The target was a PPOX class F420-dependent oxidoreductase from Chloroflexota.

Target sequence: MADPWASLKGAKYISLTTFRKNGTPVPTPVWFAELDSRVVVYTLDNSGKIKRIRNNAHVELAASDARGTIQGPKLQGSASIIPAGQAQRLEAALNRKYPWKRLFNLFARIRRTPRVYLDISSAS

Starting minibinder sequence: GLSRRDREELRDFVAMLASLGATDDEIVAIANPLHEVLEAQGKVTDDDRAEFAAEVERLIAEQ

The predicted pose of the binder on its target:
Amino acid sequence: MADPWASLKGAKYISLTTFRKNGTPVPTPVWFAELDSRVVVYTLDNSGKIKRIRNNAHVELAASDARGTIQGPKLQGSASIIPAGQAQRLEAALNRKYPWKRLFNLFARIRRTPRVYLDISSAS
Amino acid sequence: GLSRRDREELRDFVAMLASLGATDDEIVAIANPLHEVLEAQGKVTDDDRAEFAAEVERLIAEQ
């Protein structure tokens, strides 16, 4: 079976597009990792991204640089929200990939903004 | 957009990352989750994202 995420191999970031209720796309560059053939994304609870996903779990993603410049084909997916307490393997994978994430986690904790993770499955 | 206080705090955060050895690209990559913290606090919305990214770039250039 072909890997639906093959075009993400070696990518440092992805542009993750979530959708407003009216269908307006909101692309953002995000930290991501692949774990067990799934795409996992770090984000924060109560962010706009999370509010949009709670309303519409459909997402689009493409390999990108840190600024969101697209480097590969647009892929389709469905996002599930995983609380940090249930996401230890996902968190570890992202911490290994991004050295500054641990410092940022501390900053977010001080600001009382809980971490959450996305587990993205391929569409179809 | 950002208040003067929030811009000053952002400046301090960017300066700290740079002083600790983060590359420009690494600092740019933090802009999204940083914006998400501010969103969760009700300080910015998605409409502020482009301006926020530009401010992070300006702050990187100041380093």

Every structure and outcome here was computed, not measured, with each effect judged by comparing predicted interfaces.

## Mutant 1: Ile30Leu and Gln41Glu

With Ile30Leu and Gln41Glu, both in the binder's second helix, the predicted result was an improvement in binding. Ile30 had packed against the target's Trp31 and Phe104, and the differently branched leucine also reached Trp100. Gln41 had only grazed the target's Arg111, whereas negatively charged glutamate formed a salt bridge with it. Either change could have helped, and both were carried forward in the working design.

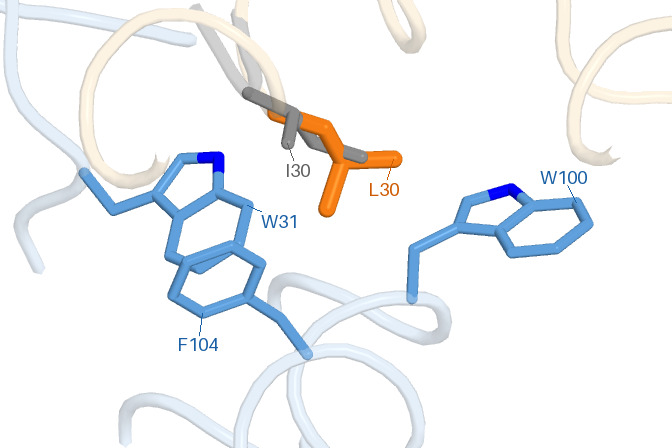
Ile30Leu, with the old side chain in gray, the new one in orange, and the target's Trp31, Trp100 and Phe104 in blue. Here and below, any dashes link polar atoms that lie close in one sampled model; the text goes by what most predictions agree on, which may be fewer bonds.

## Mutant 2: Leu38Glu

Leu38Glu rendered the binder far less sticky toward the target in the model. This second-helix position hardly met the target's Arg111 as either residue, so the new charge gained no salt bridge. Elsewhere, some binder contacts appeared while Leu30 lost the target's Trp100. The contacts did not explain so large a drop, but leucine may have supported the binder's own fold, and it stayed.

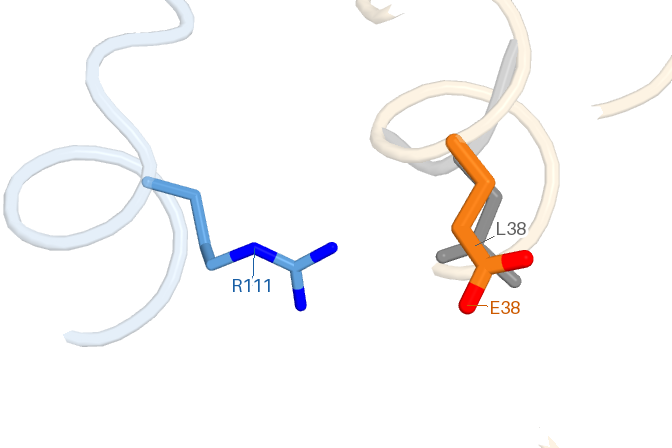
Leu38Glu beside the target's Arg111.

## Mutant 3: Leu20Arg

Relative to the working design, Leu20Arg was predicted to disfavor complex formation. Leu20, in the binder's first helix, lay against the target's Trp100. Arginine did too, although the binder's Leu30 lost touch with that ring. Compact, nonpolar leucine may have suited the site better than arginine's bulky charged tip, and it was retained.

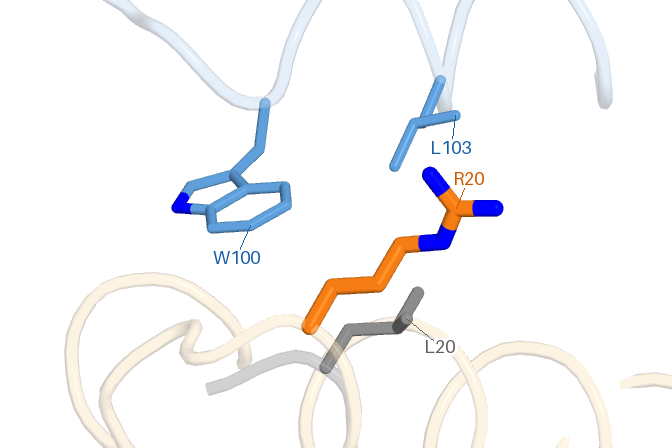
Leu20Arg with the target's Trp100 and Leu103.

## Mutant 4: Val28Trp and Leu30Ile

Carrying Val28Trp and Leu30Ile, the binder was expected to attach much less firmly. Both second-helix positions kept their target partners: Ala66 and Arg67 for position 28, and Trp31, Trp100 and Phe104 for position 30. The binder's Phe13, however, lost the target's Phe104. The large tryptophan may have shifted how the binder sat, but its effect could not be separated from the return to isoleucine. Neither edit was kept.

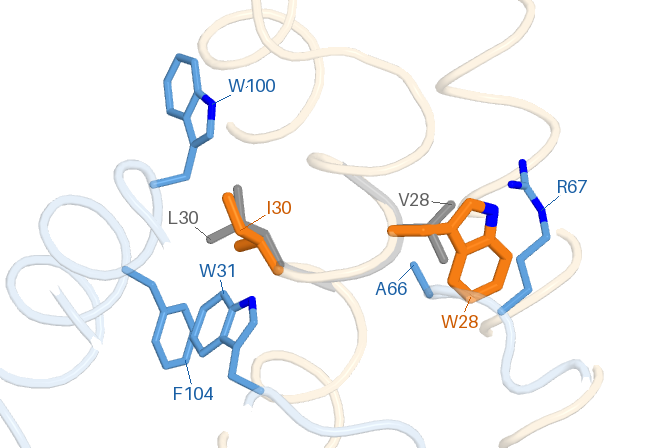
Val28Trp and Leu30Ile with the target's Trp31, Ala66, Arg67, Trp100 and Phe104.

## Mutant 5: Glu39Pro and Glu41Arg

For Glu39Pro with Glu41Arg, the short version was that binding would likely be far worse. The binder's Glu39 had hydrogen-bonded to the backbone of the target's Gly48, and Glu41 had paired with the target's Arg111. The mutant could not be placed with confidence, so its contacts were unknown. Proline may have disrupted the second helix, and arginine may have repelled Arg111. Both glutamates remained.

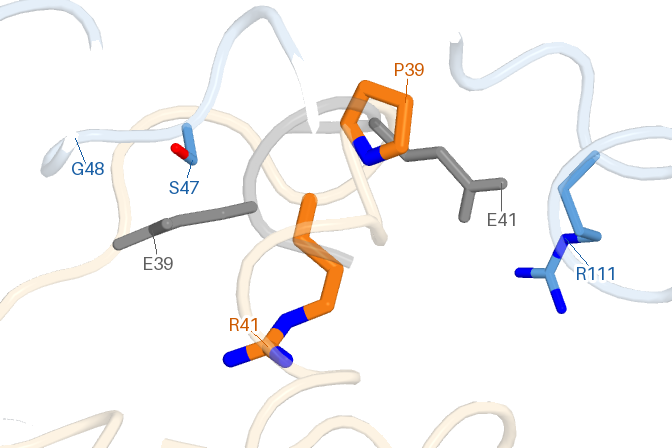
Glu39Pro and Glu41Arg laid onto the earlier design's pose, near the target's Ser47, Gly48 and Arg111.

## Mutant 6: Leu34Tyr

When the binder underwent Leu34Tyr, its complex was predicted to form more readily. Leu34, in the second helix, had rested on the target's Phe107, while tyrosine covered both Phe104 and Phe107. The binder's Phe13 also regained Phe107, although Leu30, Asn32 and Pro33 each shed a contact. A broad aromatic ring probably fitted this phenylalanine-rich surface better. Tyr34 joined the working design.

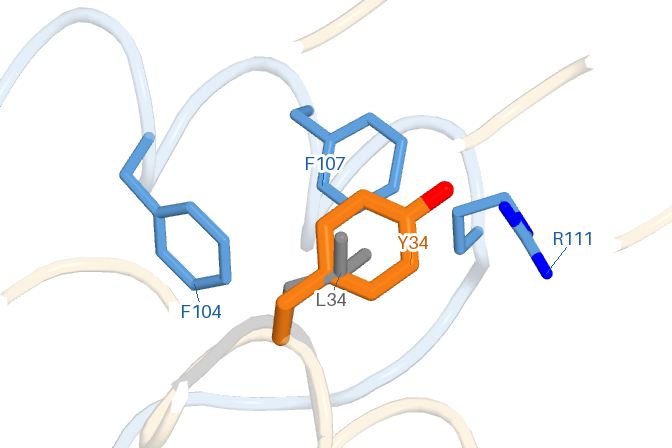
Leu34Tyr with the target's Phe104, Phe107 and Arg111.

## Mutant 7: Val28Trp and Tyr34Leu

Were the binder to take on Val28Trp and Tyr34Leu, the computed result would be a loss of binding. Tryptophan touched the target's Arg67 but gave up Ala66, which valine had reached. Leucine kept the target's Phe107 and lost Phe104. New contacts elsewhere, including a salt bridge from the binder's Asp25 to the target's Lys12, did not compensate. Undoing the tyrosine gain could alone have explained the outcome, leaving tryptophan's share uncertain. Both edits were dropped.

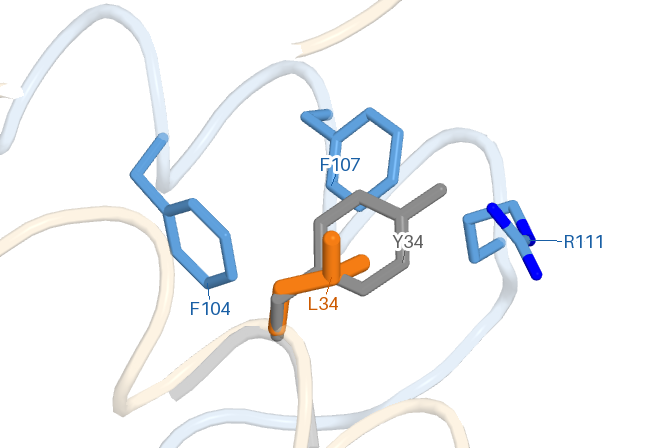
Tyr34Leu with the target's Phe104, Phe107 and Arg111.

## Mutant 8: Asn32Leu and Glu57Asp

Asn32Leu and Glu57Asp together made the modelled binder less sticky. In the second helix, Asn32 had skimmed the target's Thr28, Pro29, Val30 and Lys49, and leucine settled onto Pro29. In the third helix, the shorter aspartate preserved Glu57's salt bridge to the target's Arg67. Packing increased elsewhere too, so the contacts offered no clear reason for the decline. The working design was unchanged.

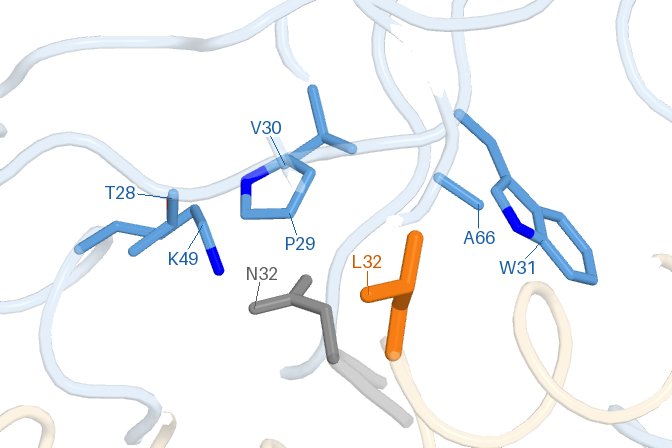
Asn32Leu with the target's Thr28, Pro29, Val30, Trp31, Lys49 and Ala66.

## Mutant 9: Glu9Arg and Leu20Lys

Against the working design, the first-helix edits Glu9Arg and Leu20Lys seemed to leave predicted complex formation about the same. Arg9 replaced a salt bridge to the target's Arg111 with a nearby like charge, but the binder's Asp6 picked up that pairing, perhaps offsetting the cost. Lys20 lay on the target's Trp100 as leucine had, presumably using its nonpolar stem. A positive charge was therefore tolerable there, at least in this combination. Neither edit was adopted.

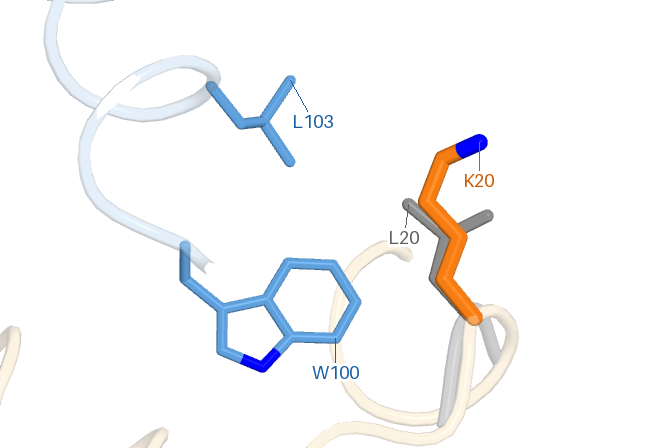
Leu20Lys with the target's Trp100 and Leu103.

## Mutant 10: Leu20Gln and Glu57Asp

With Leu20Gln and Glu57Asp in place, the binder was predicted to hold on less firmly. Glutamine still packed against the target's Trp100, and aspartate still paired with the target's Arg67. Glutamine offered less nonpolar surface than leucine or lysine, which may have mattered. Yet Glu57Asp had also appeared in mutant 8, making its shorter reach another suspect. Both edits were set aside.

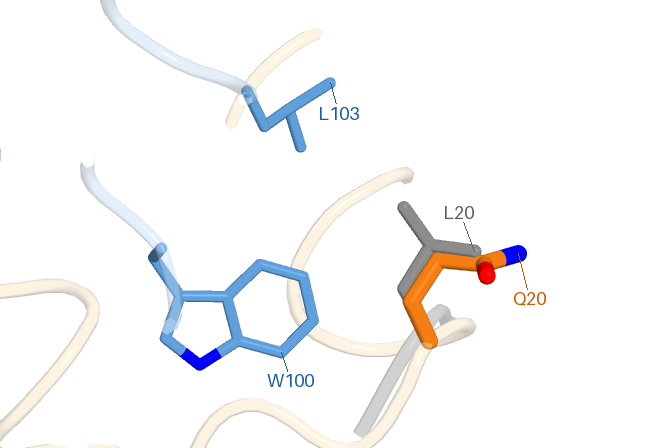
Leu20Gln near the target's Trp100 and Leu103.

## Mutant 11: Ala40Lys

In brief, Ala40Lys meant likely much worse binding. Ala40, late in the binder's second helix, had tucked its methyl group against Asn46 in a target loop. With lysine, the model found no reliable arrangement of the complex. The site probably lacked room for a long side chain, and the nearby target's charges may not have welcomed another. Alanine stayed.

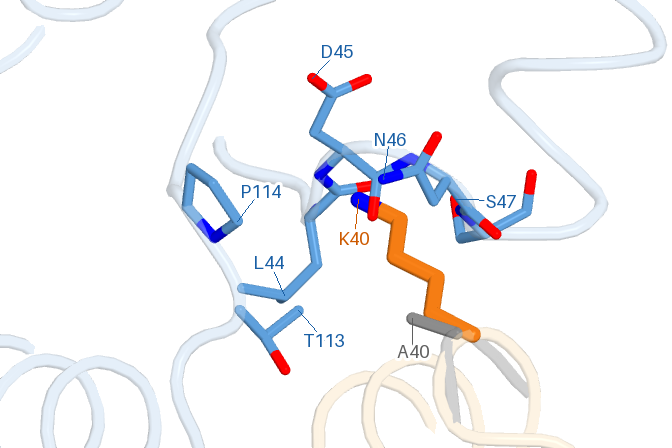
Ala40Lys laid onto the earlier design's pose, among the target's Leu44, Asp45, Asn46, Ser47, Thr113 and Pro114.

## Mutant 12: Glu9Gln

After Glu9Gln, the complex was expected to form about as readily as before. Neutral glutamine turned the salt bridge with the target's Arg111 into a hydrogen bond, and the binder's Asp6 again paired with that arginine. As in mutant 9, a neighboring acid seemed able to stand in for Glu9. The edit was not carried forward.

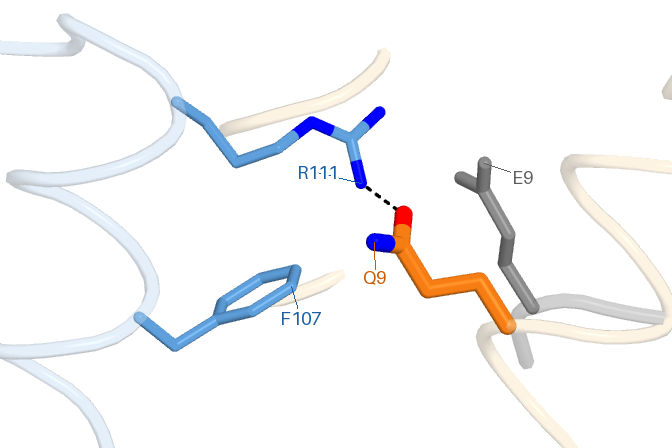
Glu9Gln with the target's Phe107 and Arg111.

## Mutant 13: Glu41Trp

Giving the binder Glu41Trp resulted in a predicted loss of binding. Tryptophan packed on the target's Arg112 and hydrogen-bonded to its Thr113 and the backbone of Arg111, but surrendered glutamate's salt bridge to Arg111. Charge pairing apparently mattered more here than a wider footprint, so Glu41 was retained.

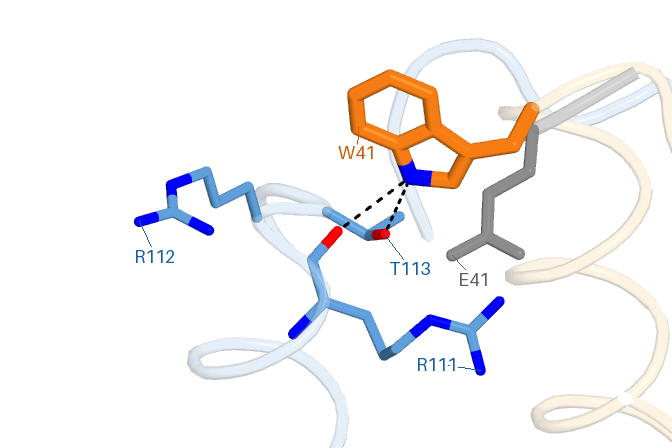
Glu41Trp with the target's Arg111, Arg112 and Thr113.

## Mutant 14: Glu39Leu

Glu39Leu left the binder much less sticky, according to the prediction. Leucine's side chain could not replace glutamate's hydrogen bond to the backbone of the target's Gly48, and it merely brushed Ser47 and Gly48. The binder's Glu36 took over that bond but lost its own to the target's Thr43 and Leu44 backbone. One edit thus appeared to unsettle a whole polar network. Glu39 stayed.

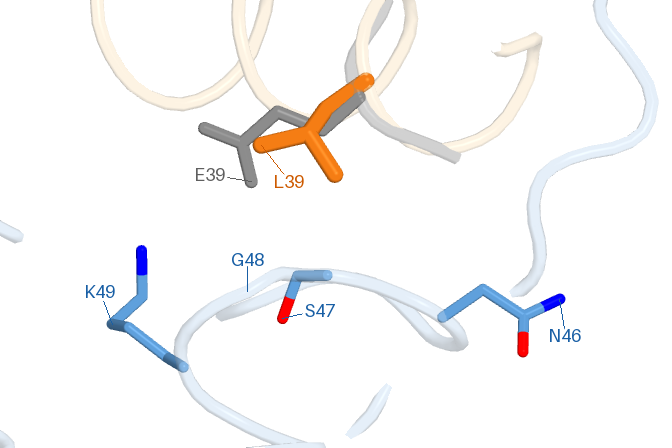
Glu39Leu with the target's Asn46, Ser47, Gly48 and Lys49.

## Mutant 15: Glu36Asn

Compared with the working design, Glu36Asn strongly disfavored complex formation in the model. Glu36, in the binder's second helix, had hydrogen-bonded to the target's Thr43 and Leu44 backbone and formed a salt bridge with Lys49. Asparagine kept the Thr43 bond and the packing on Leu44 and Ser47, but lost the backbone bond and the bridge. The binder's Ala40 also left the target's Asn46. Glutamate's length and charge probably both counted, and it was kept.

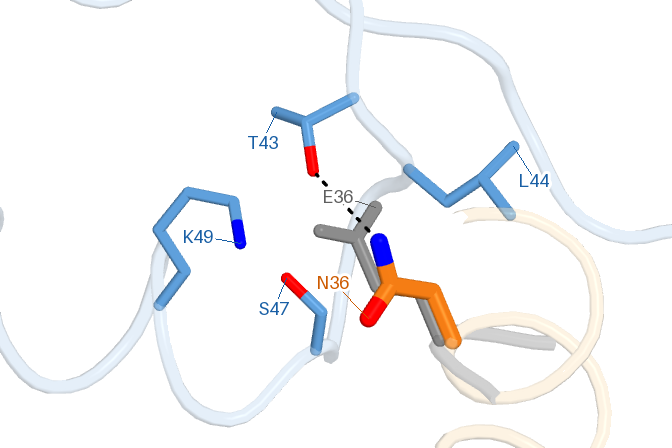
Glu36Asn with the target's Thr43, Leu44, Ser47 and Lys49.

## Mutant 16: Asp6Asn and Glu57Pro

Bearing Asp6Asn and Glu57Pro, the binder was expected to grip far less firmly. Asp6 had only a faint contact with the target's Arg111, and asparagine made no consistent one. Pro57 touched the target's Arg67 without the salt bridge, and the binder's Glu36 lost its bond to the target's Leu44 backbone. Proline, which tends to distort helices, was the more plausible cause, though it was not tested alone. Both edits were discarded.

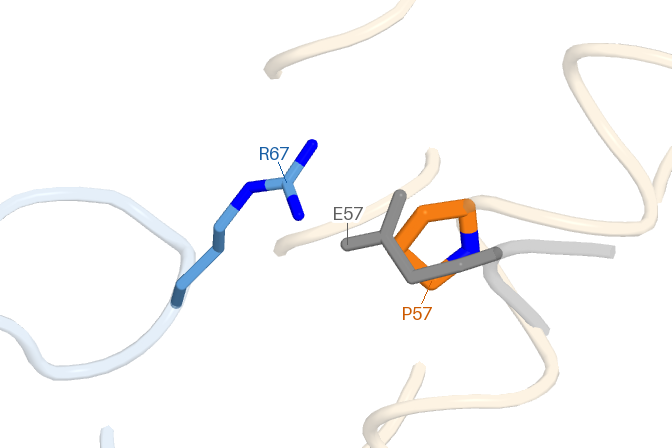
Glu57Pro beside the target's Arg67.

## Mutant 17: Pro33Leu

The short account of Pro33Leu was likely better binding. Pro33, midway along the binder's second helix, had touched only the target's Phe104, whereas leucine reached Trp31, Tyr42 and Phe104. The binder's Tyr34 lost Phe104, but Leu30 regained the target's Trp100, Asp25 packed on Tyr13, and Asn32 hydrogen-bonded to the Ala66 backbone. Leucine probably filled the aromatic hollow more fully and may also have steadied the helix. The edit was kept.

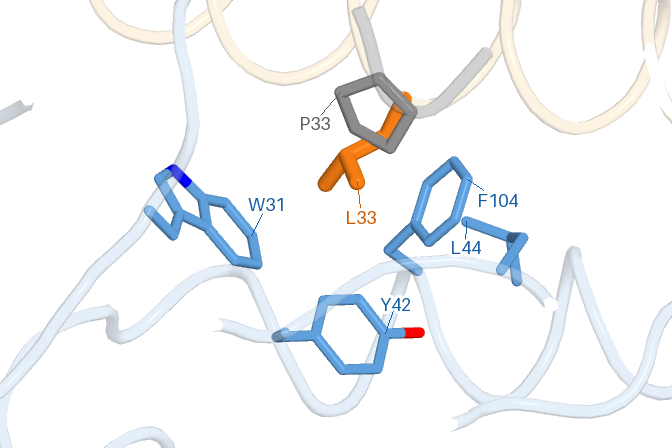
Pro33Leu with the target's Trp31, Tyr42, Leu44 and Phe104.

## The final design

Mutant 17 was the best overall. It combined Ile30Leu, Pro33Leu, Leu34Tyr and Gln41Glu, had a confidently modelled interface, and was predicted to bind far better than the starting design.

Final sequence: GLSRRDREELRDFVAMLASLGATDDEIVALANLYHEVLEAEGKVTDDDRAEFAAEVERLIAEQ

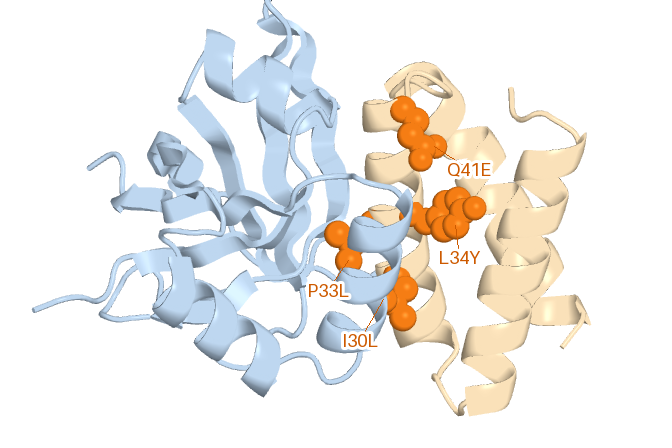
The final complex, with the target in pale blue, the binder in pale orange and the side chains that differ from the start as orange spheres.

The predictions favored a binder whose second helix laid nonpolar side chains across the target's Trp31, Tyr42, Trp100, Phe104 and Phe107. Leucine suited binder position 33, and tyrosine suited 34, where it finally packed on Phe107 and hydrogen-bonded to the target's Arg111. Leu30 belonged to the same patch, although its benefit was never isolated. The binder's Phe13, Leu17, Leu20 and Val37 extended this packing.

Around that patch, the predictions favored glutamates on the binder: Glu36 for the target's Thr43, Leu44 and Lys49, Glu39 for the Gly48 backbone, and Glu41 for Arg111. Less certainly, they favored Glu57 opposite the target's Arg67. The binder's Asp46 and Asp47 paired with the target's Arg52 and Arg20 but were never varied, while binder position 9 was forgiving.

The predictions argued against trading away the glutamates at binder positions 36, 39 and 41, and against arginine at 20, glutamate at 38 or lysine in place of the small Ala40. Tryptophan at 28 and prolines at 39 and 57 also looked unfavorable, though each was seen only alongside another edit.